Substitutions in a nanobody against a UPF0033 domain protein

A glutamate on a helical face of the target met three loops' worth of nanobody: CDR1, CDR2 and a neighbouring stretch of framework. The target was a UPF0033 domain-containing protein from Sulfolobaceae. The structures and binding effects described here, however plausible, were computed rather than measured.

Target sequence: MKVIKTNEVCPVVILKVMREWRTVSGEEELMVRTPWEAVTQELEKWCNETGNQYLGYTKENGEFVIRLKLRR

Starting nanobody: EVQLVESGGGVVQPGRSLRLSCAASGFKLIMYPMHWVRQAPGKGLEWIGNIIVSWIIYYNPSLKSLVTISRDDSTNTLYLQMNSLRAEDTAIYYCAKEDSLSDDYGNLDNIDYWGKGTLVTVSS

Co-folded model of the target and the binder:
Amino acid sequence: MKVIKTNEVCPVVILKVMREWRTVSGEEELMVRTPWEAVTQELEKWCNETGNQYLGYTKENGEFVIRLKLRR
Amino acid sequence: EVQLVESGGGVVQPGRSLRLSCAASGFKLIMYPMHWVRQAPGKGLEWIGNIIVSWIIYYNPSLKSLVTISRDDSTNTLYLQMNSLRAEDTAIYYCAKEDSLSDDYGNLDNIDYWGKGTLVTVSS
């Protein structure tokens, strides 16, 4: 399972997730750690548009920990 | 193999609207930033804009009010809507694919594949 930890704004986070998606063979889980609540909403939208699975998030030590299942 | 085929060009009168299409094959549009670029006769390339996902679209500020970029993922087709066309909009219009996923929007050096182009002539 790959992990993206980023303080970046939503467009850059989307690009980083897309880079990881292009490396997926079959199905892989991705974790995104961010201080920004807005990223949770943006990644849910991204999953809905692309056909990837949004697994939700938890809040840990002031971070949002988002889990996605990426499919190719 | 990657192929990009633009269509919808032609001769139009000033003040009219036109929608260009770019049929993509060999890849899914949703996975790559896609661009529209134009070249007027005797001029350099002018970046029009790009689309990353349906809600993340960037435009050249000088053209923003005149153009709309959209994508139909079910047909793997990119669109450029142009409104209130003027003679200076006469150009060859290209769709283009970026592999690099760069956040340096409008940098044409990041484009990896170009379509054949479609000619738009705005003439009364």
């Amino acid at each position: 399972m790959k992990v993206i930890k980023t303080n970046e704004v939503c467009p850059v986070v989307i690009l980083k997730v897309m880079r990881e998606w292009r490396t997926v063979s079959g199905e892989e889980e991705l974790m995104v750690r961010t201080p920004w609540e807005a990223v949770t909403q943006e990644l849910e939208k991204w999953c809905n548009e692309t056909g990837n699975q949004y697994l939700g998030y938890t809040k840990e030590n002031g971070e949002f920990v988002i889990r996605l299942k990426l499919r190719r | 193999e990657v192929q990009l085929v633009e269509s919808g060009g032609g001769v139009v009168q000033p003040g009219r609207s036109l929608r260009l299409s770019c049929a993509a094959s060999g890849f899914k549009l949703i996975m790559y930033p896609m661009h529209w670029v134009r070249q007027a006769p005797g001029k350099g390339l002018e970046w029009i804009g790009n689309i990353i996902v349906s809600w993340i679209i960037y435009y050249n500020p000088s053209l923003k009010s005149l153009v709309t970029i959209s994508r139909d993922d079910s047909t793997n087709t990119l669109y450029l809507q142009m409104n209130s066309l003027r003679a200076e909009d006469t150009a060859i219009y290209y769709c283009a694919k970026e592999d690099s996923l760069s956040d340096d929007y409008g940098n044409l050096d990041n484009i990896d594949y170009w379509g054949k182009g479609t000619l738009v002539t705005v003439s009364s």

Numbering runs sequentially along each chain, with no antibody scheme. That glutamate, Glu49, hydrogen-bonded to the binder's Ser54 and formed a salt bridge with framework Arg71. Nearby, Trp55 of CDR2 lay against the target's Lys45 and Trp46, while CDR1 and CDR3 covered the target helix running through Leu15, Met18 and Arg22. Every substitution was made in the baseline, meaning the best nanobody so far.

The first trial, with proline in place of Ser54 and glutamate in place of Asp109, was predicted to bind worse. Position 54 lost its backbone and side-chain hydrogen bonds to target Glu49, and the Arg71 salt bridge went too. Proline has neither an amide hydrogen nor a hydroxyl, making it the likelier cause, since position 109 made no lasting contact.

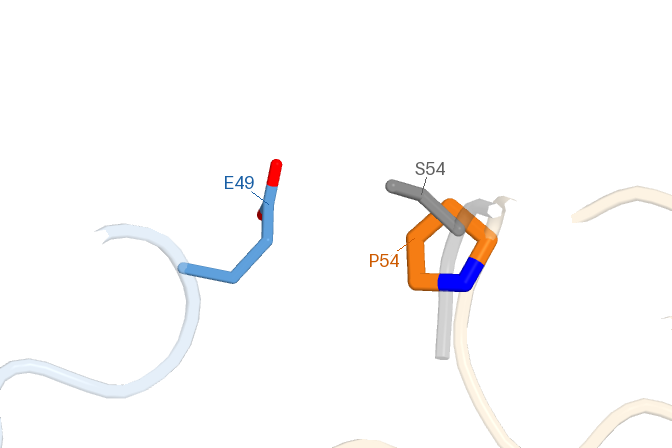
Proline (orange) in place of Ser54 (gray), with target Glu49 (blue). The close-ups each come from a single predicted structure, whose polar contacts are dashed; the text goes by what most predictions agree on, which may be fewer bonds.

Phenylalanine in place of both Tyr32 and Ser54 was computed to be strongly unfavorable. The ring at 32 still rested on target Arg22. Phe54 touched target Glu49 without hydrogen-bonding to it, and the salt bridge again disappeared, probably leaving the carboxylate short of polar partners.

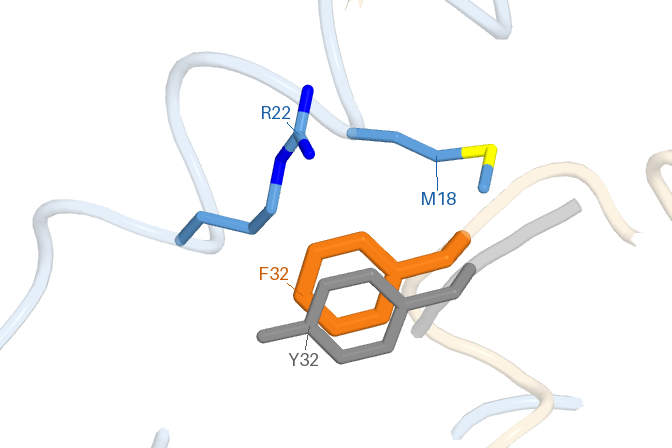
Phenylalanine in place of Tyr32, with target Met18 and Arg22.

Arginine in place of Trp55 was predicted to destabilize the complex. The indole had hydrogen-bonded to the target's Glu42 and spread across Lys45, Trp46 and Glu49. Arginine kept only Lys45, apparently trading broad packing for an encounter between positive charges.

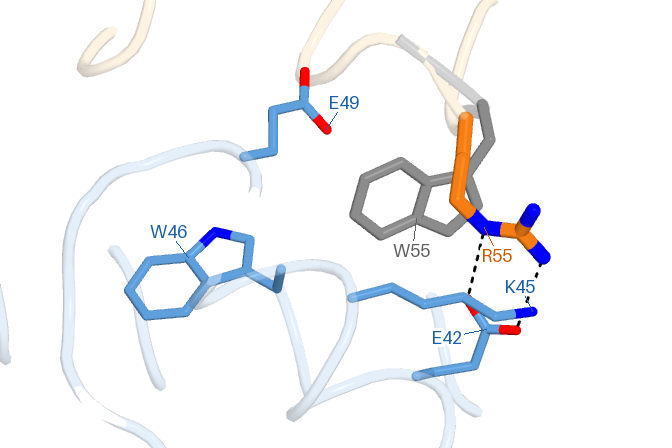
Arginine in place of Trp55, with target Glu42, Lys45, Trp46 and Glu49.

With proline in place of Met31 and valine in place of Leu101, the nanobody was expected to be a much weaker binder. Met31 had reached the target's Trp21, Arg22 and Arg72, and Leu101 its Leu15, Met18, Arg19 and Arg22. Shorter side chains might not span these surfaces, but the variant could not be placed reliably.

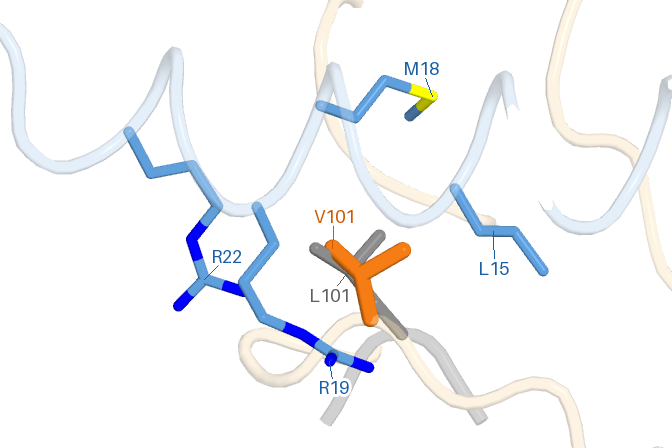
Valine in place of Leu101, with target Leu15, Met18, Arg19 and Arg22.

Isoleucine in place of Met31, together with histidine in place of Ser54, was predicted to destabilize the complex severely. No trustworthy arrangement emerged. Either the methionine's packing or the serine's hydrogen bonds could have been the critical loss.

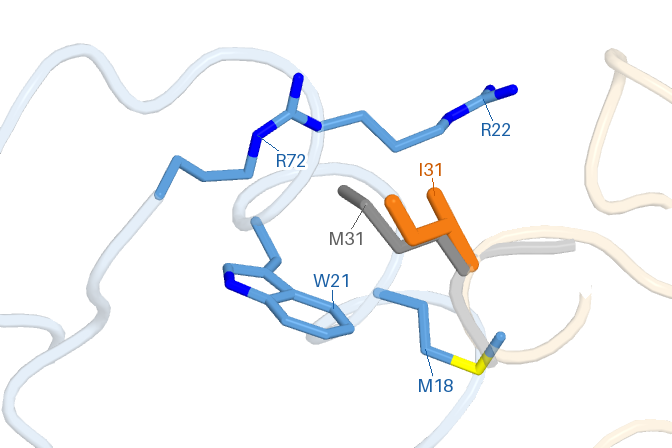
Isoleucine in place of Met31, with target Trp21, Arg22 and Arg72.

Methionine in place of Ile30 and alanine in place of Tyr32 left predicted binding about the same, and the baseline stood. Met30 kept the target's Trp21 and Thr50 but not Glu49, while Ala32 only grazed Met18 and Arg22. The aromatic ring therefore seemed dispensable, at least in this pairing.

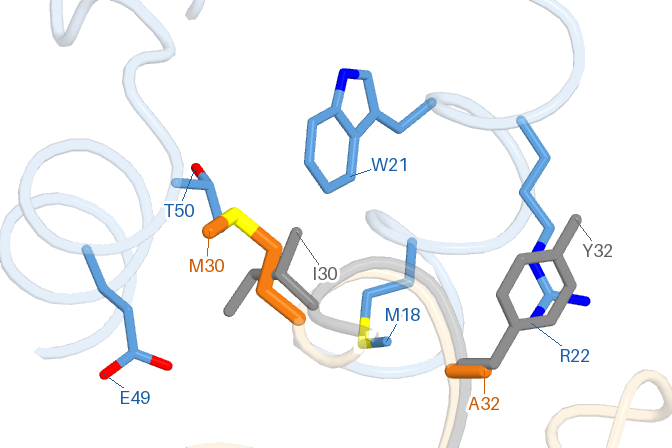
Methionine in place of Ile30 and alanine in place of Tyr32, with target Trp21, Arg22 and Thr50.

A variant with arginine in place of Val53 and tyrosine in place of Trp55 was predicted to bind far worse. It had no dependable binding geometry. Valine had sat lightly beside the target's Trp46 and Glu49, so crowding there was as plausible a cause as losing the indole.

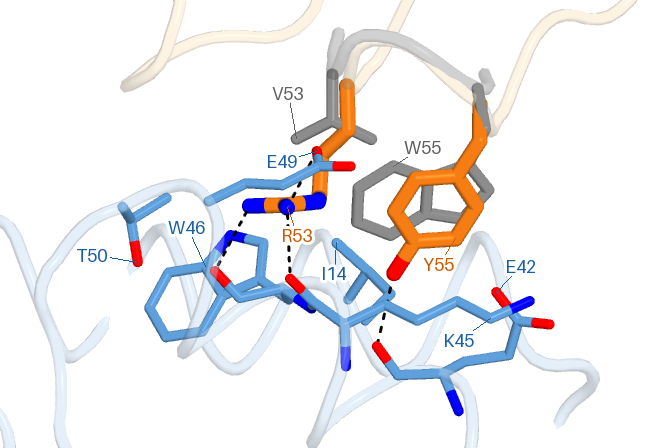
Tyrosine in place of Trp55 and arginine in place of Val53, with target Glu42, Lys45, Trp46 and Glu49.

Proline in place of Val53 was computed to be highly unfavorable, and the complex could not be modelled with confidence. Valine's faint contacts hardly explained this. Proline may have distorted the backbone presenting the binder's Ser54 and Trp55.

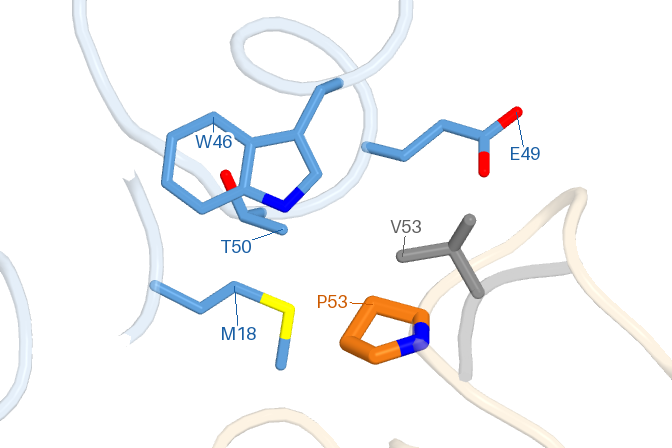
Proline in place of Val53, with target Met18, Trp46, Glu49 and Thr50.

Threonine in place of Ile30 and histidine in place of Tyr32 were computed to be roughly neutral and were not kept. Packing around target Trp21 loosened, while target Arg22 gained a hydrogen bond from His32 and a salt bridge with the binder's Asp99. Polar gains may have offset the lost packing.

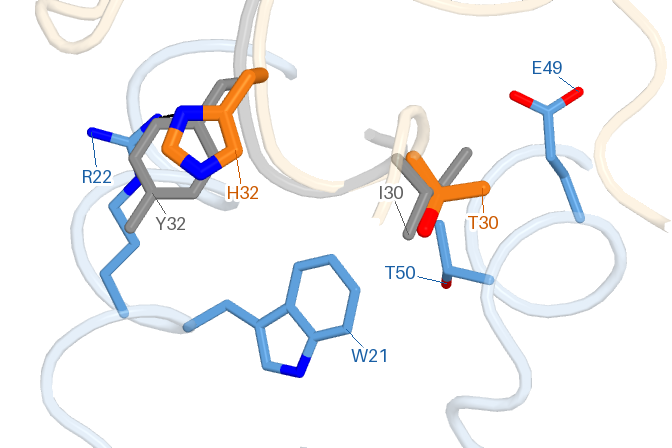
Threonine in place of Ile30 and histidine in place of Tyr32, with target Trp21, Arg22, Glu49 and Thr50.

Threonine in place of both Val53 and Ser102 was predicted to stabilize the complex, and this became the baseline. Thr53 brushed the target's Ile14 as well as Trp46 and Glu49, and Thr102 remained at the edge of target Leu15. Threonine keeps valine's shape while adding a hydroxyl, but these marginal contacts did not explain the gain.

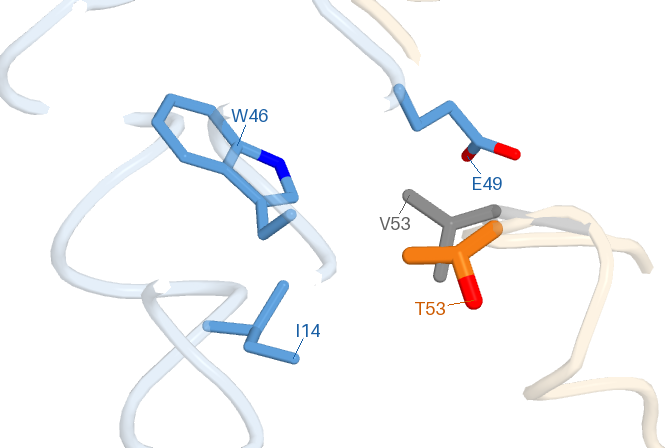
Threonine in place of Val53, with target Ile14, Trp46 and Glu49.

Glutamine in place of Ile52 and isoleucine in place of Leu101 were expected to give a far weaker binder. Both original residues had covered the target's Leu15 and Met18. A polar amide or a shifted branch point might fit that hydrophobic patch poorly, though there was no reliable model to inspect.

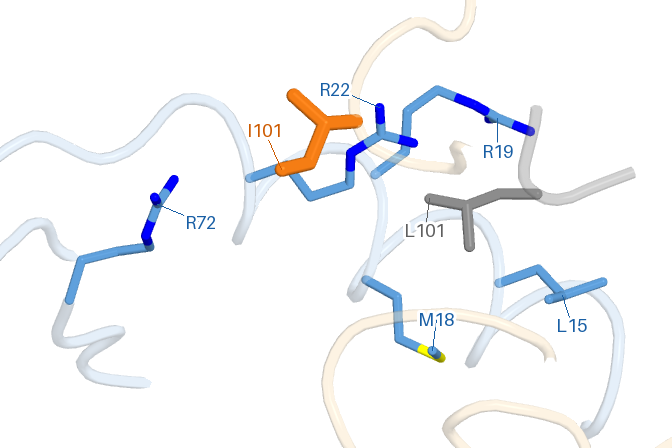
Isoleucine in place of Leu101, overlaid on the earlier design's pose, with target Leu15, Met18, Arg19 and Arg22.

With tyrosine in place of Pro33 and methionine in place of Thr102, the design was predicted to bind much worse. Tyr33 settled against target Leu15, but the binder's Ile52 lost that same contact, suggesting that the ring displaced it. Met102 stayed peripheral.

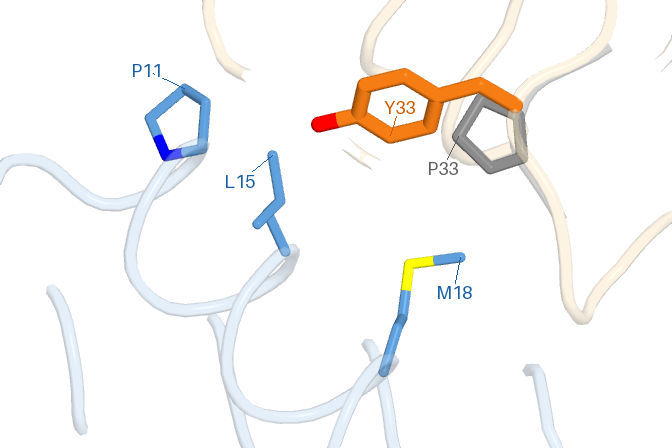
Tyrosine in place of Pro33, with target Pro11, Leu15 and Met18.

Arginine in place of Lys28 and isoleucine in place of Pro33 were computed to be favorable, and both were carried forward. Ile33 pressed against target Leu15, which proline had only skimmed, without dislodging the binder's Ile52. Arg28 began to reach the target's Trp21 and Thr50. A moderate aliphatic group seemed to suit position 33, although neither substitution was tested alone.

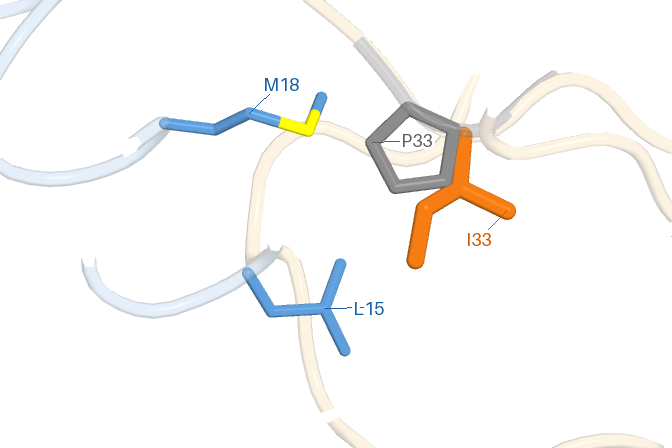
Isoleucine in place of Pro33, with target Leu15 and Met18.

Histidine in place of Ser54 and tryptophan in place of Leu101 were predicted to destabilize the complex greatly. Target Glu49 lost its hydrogen bonds and salt bridge. Trp101 lay over the target's Val12, Leu15 and Lys16, abandoning leucine's seat among Met18, Arg19 and Arg22 and the backbone hydrogen bond to Arg19.

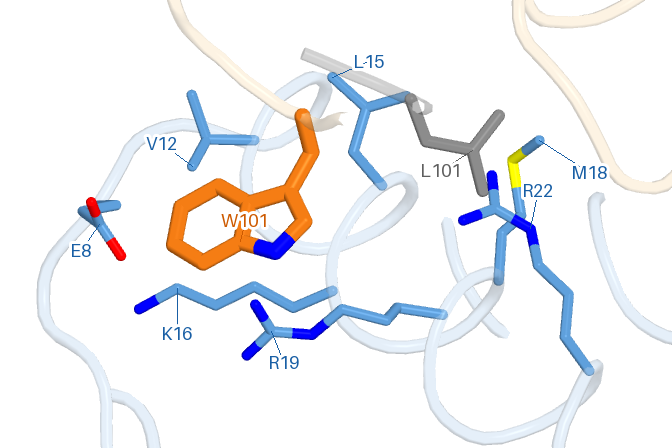
Tryptophan in place of Leu101, with target Val12, Leu15, Lys16, Met18, Arg19 and Arg22.

Tyrosine in place of Asn110 was expected to make a stronger binder and joined the baseline. Neither residue touched the target consistently, so contacts offered no explanation. An effect on the conformation of CDR3 was one possibility.

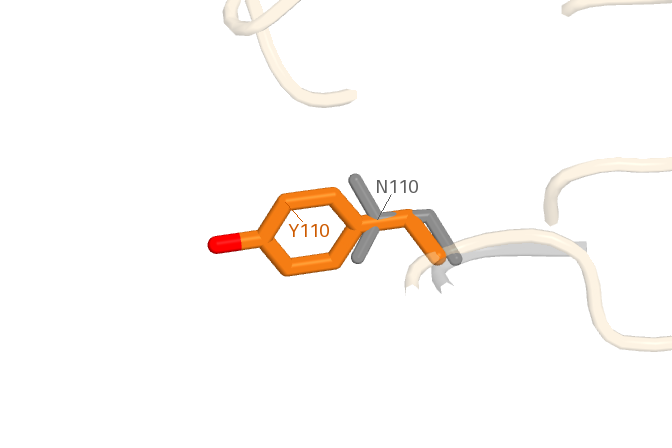
Tyrosine in place of Asn110, with no target residue near enough to draw.

Leucine in place of Ile52 with tryptophan in place of Leu101 was computed to be very unfavorable. Both positions lost target Met18. The indole again lay toward the target's Val12 and Leu15, touching Arg19 without the backbone hydrogen bond, as though too large for leucine's niche.

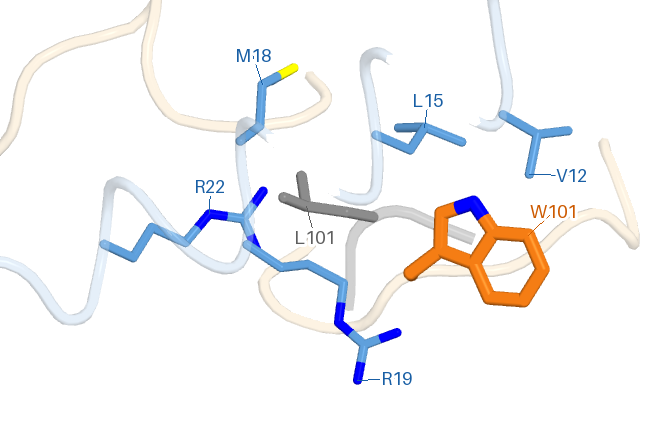
Tryptophan in place of Leu101, with target Val12, Leu15, Met18, Arg19 and Arg22.

Given arginine in place of Thr53 and leucine in place of Asp103, the nanobody was predicted to bind far worse. Yet both positions, previously peripheral, gained contacts. Arg53 formed a salt bridge with the target's Glu49 and lay against Ile14, Met18 and Trp46, while Leu103 covered its Pro11, Val12 and Leu15. The binder's Ile52 lost Met18, hinting at crowding, but the contacts did not account for so large a penalty.

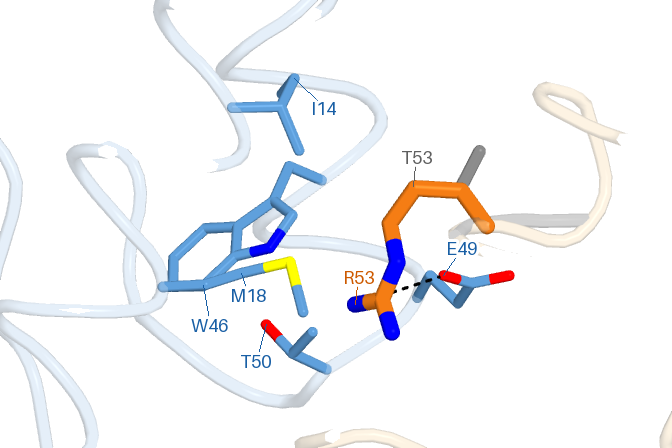
Arginine in place of Thr53, with target Ile14, Met18, Trp46 and Glu49.

The best design thus carried Arg28, Ile33, Thr53, Thr102 and Tyr110. It was predicted to bind far better than the starting nanobody, through a confidently modelled interface.

Final nanobody: EVQLVESGGGVVQPGRSLRLSCAASGFRLIMYIMHWVRQAPGKGLEWIGNIITSWIIYYNPSLKSLVTISRDDSTNTLYLQMNSLRAEDTAIYYCAKEDSLTDDYGNLDYIDYWGKGTLVTVSS

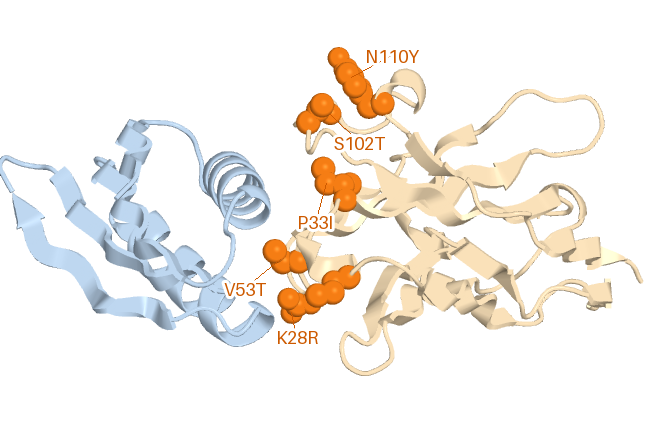
The final complex, with the target pale blue, the binder pale orange and side chains that differ from the start as orange spheres.

Overall, the predictions favored a binder that met target Glu49 with the small, hydrogen-bonding Ser54 and the positive Arg71, and laid the broad indole of Trp55 over the target's Glu42, Lys45 and Trp46. Around target Leu15 and Met18 they favored closely fitted aliphatic side chains, namely the binder's Ile33, Ile52 and Leu101, the last also holding target Arg19 through a backbone hydrogen bond. The binder's flexible Met31 and its Arg28 covered target Trp21, while positions 30 and 32 tolerated change and position 53 did best with compact threonine. The things to avoid, several judged only from paired substitutions, were proline at 53 or 54, arginine at 53 or 55, and bulky rings at 33, 54 or 101, even where they made new contacts.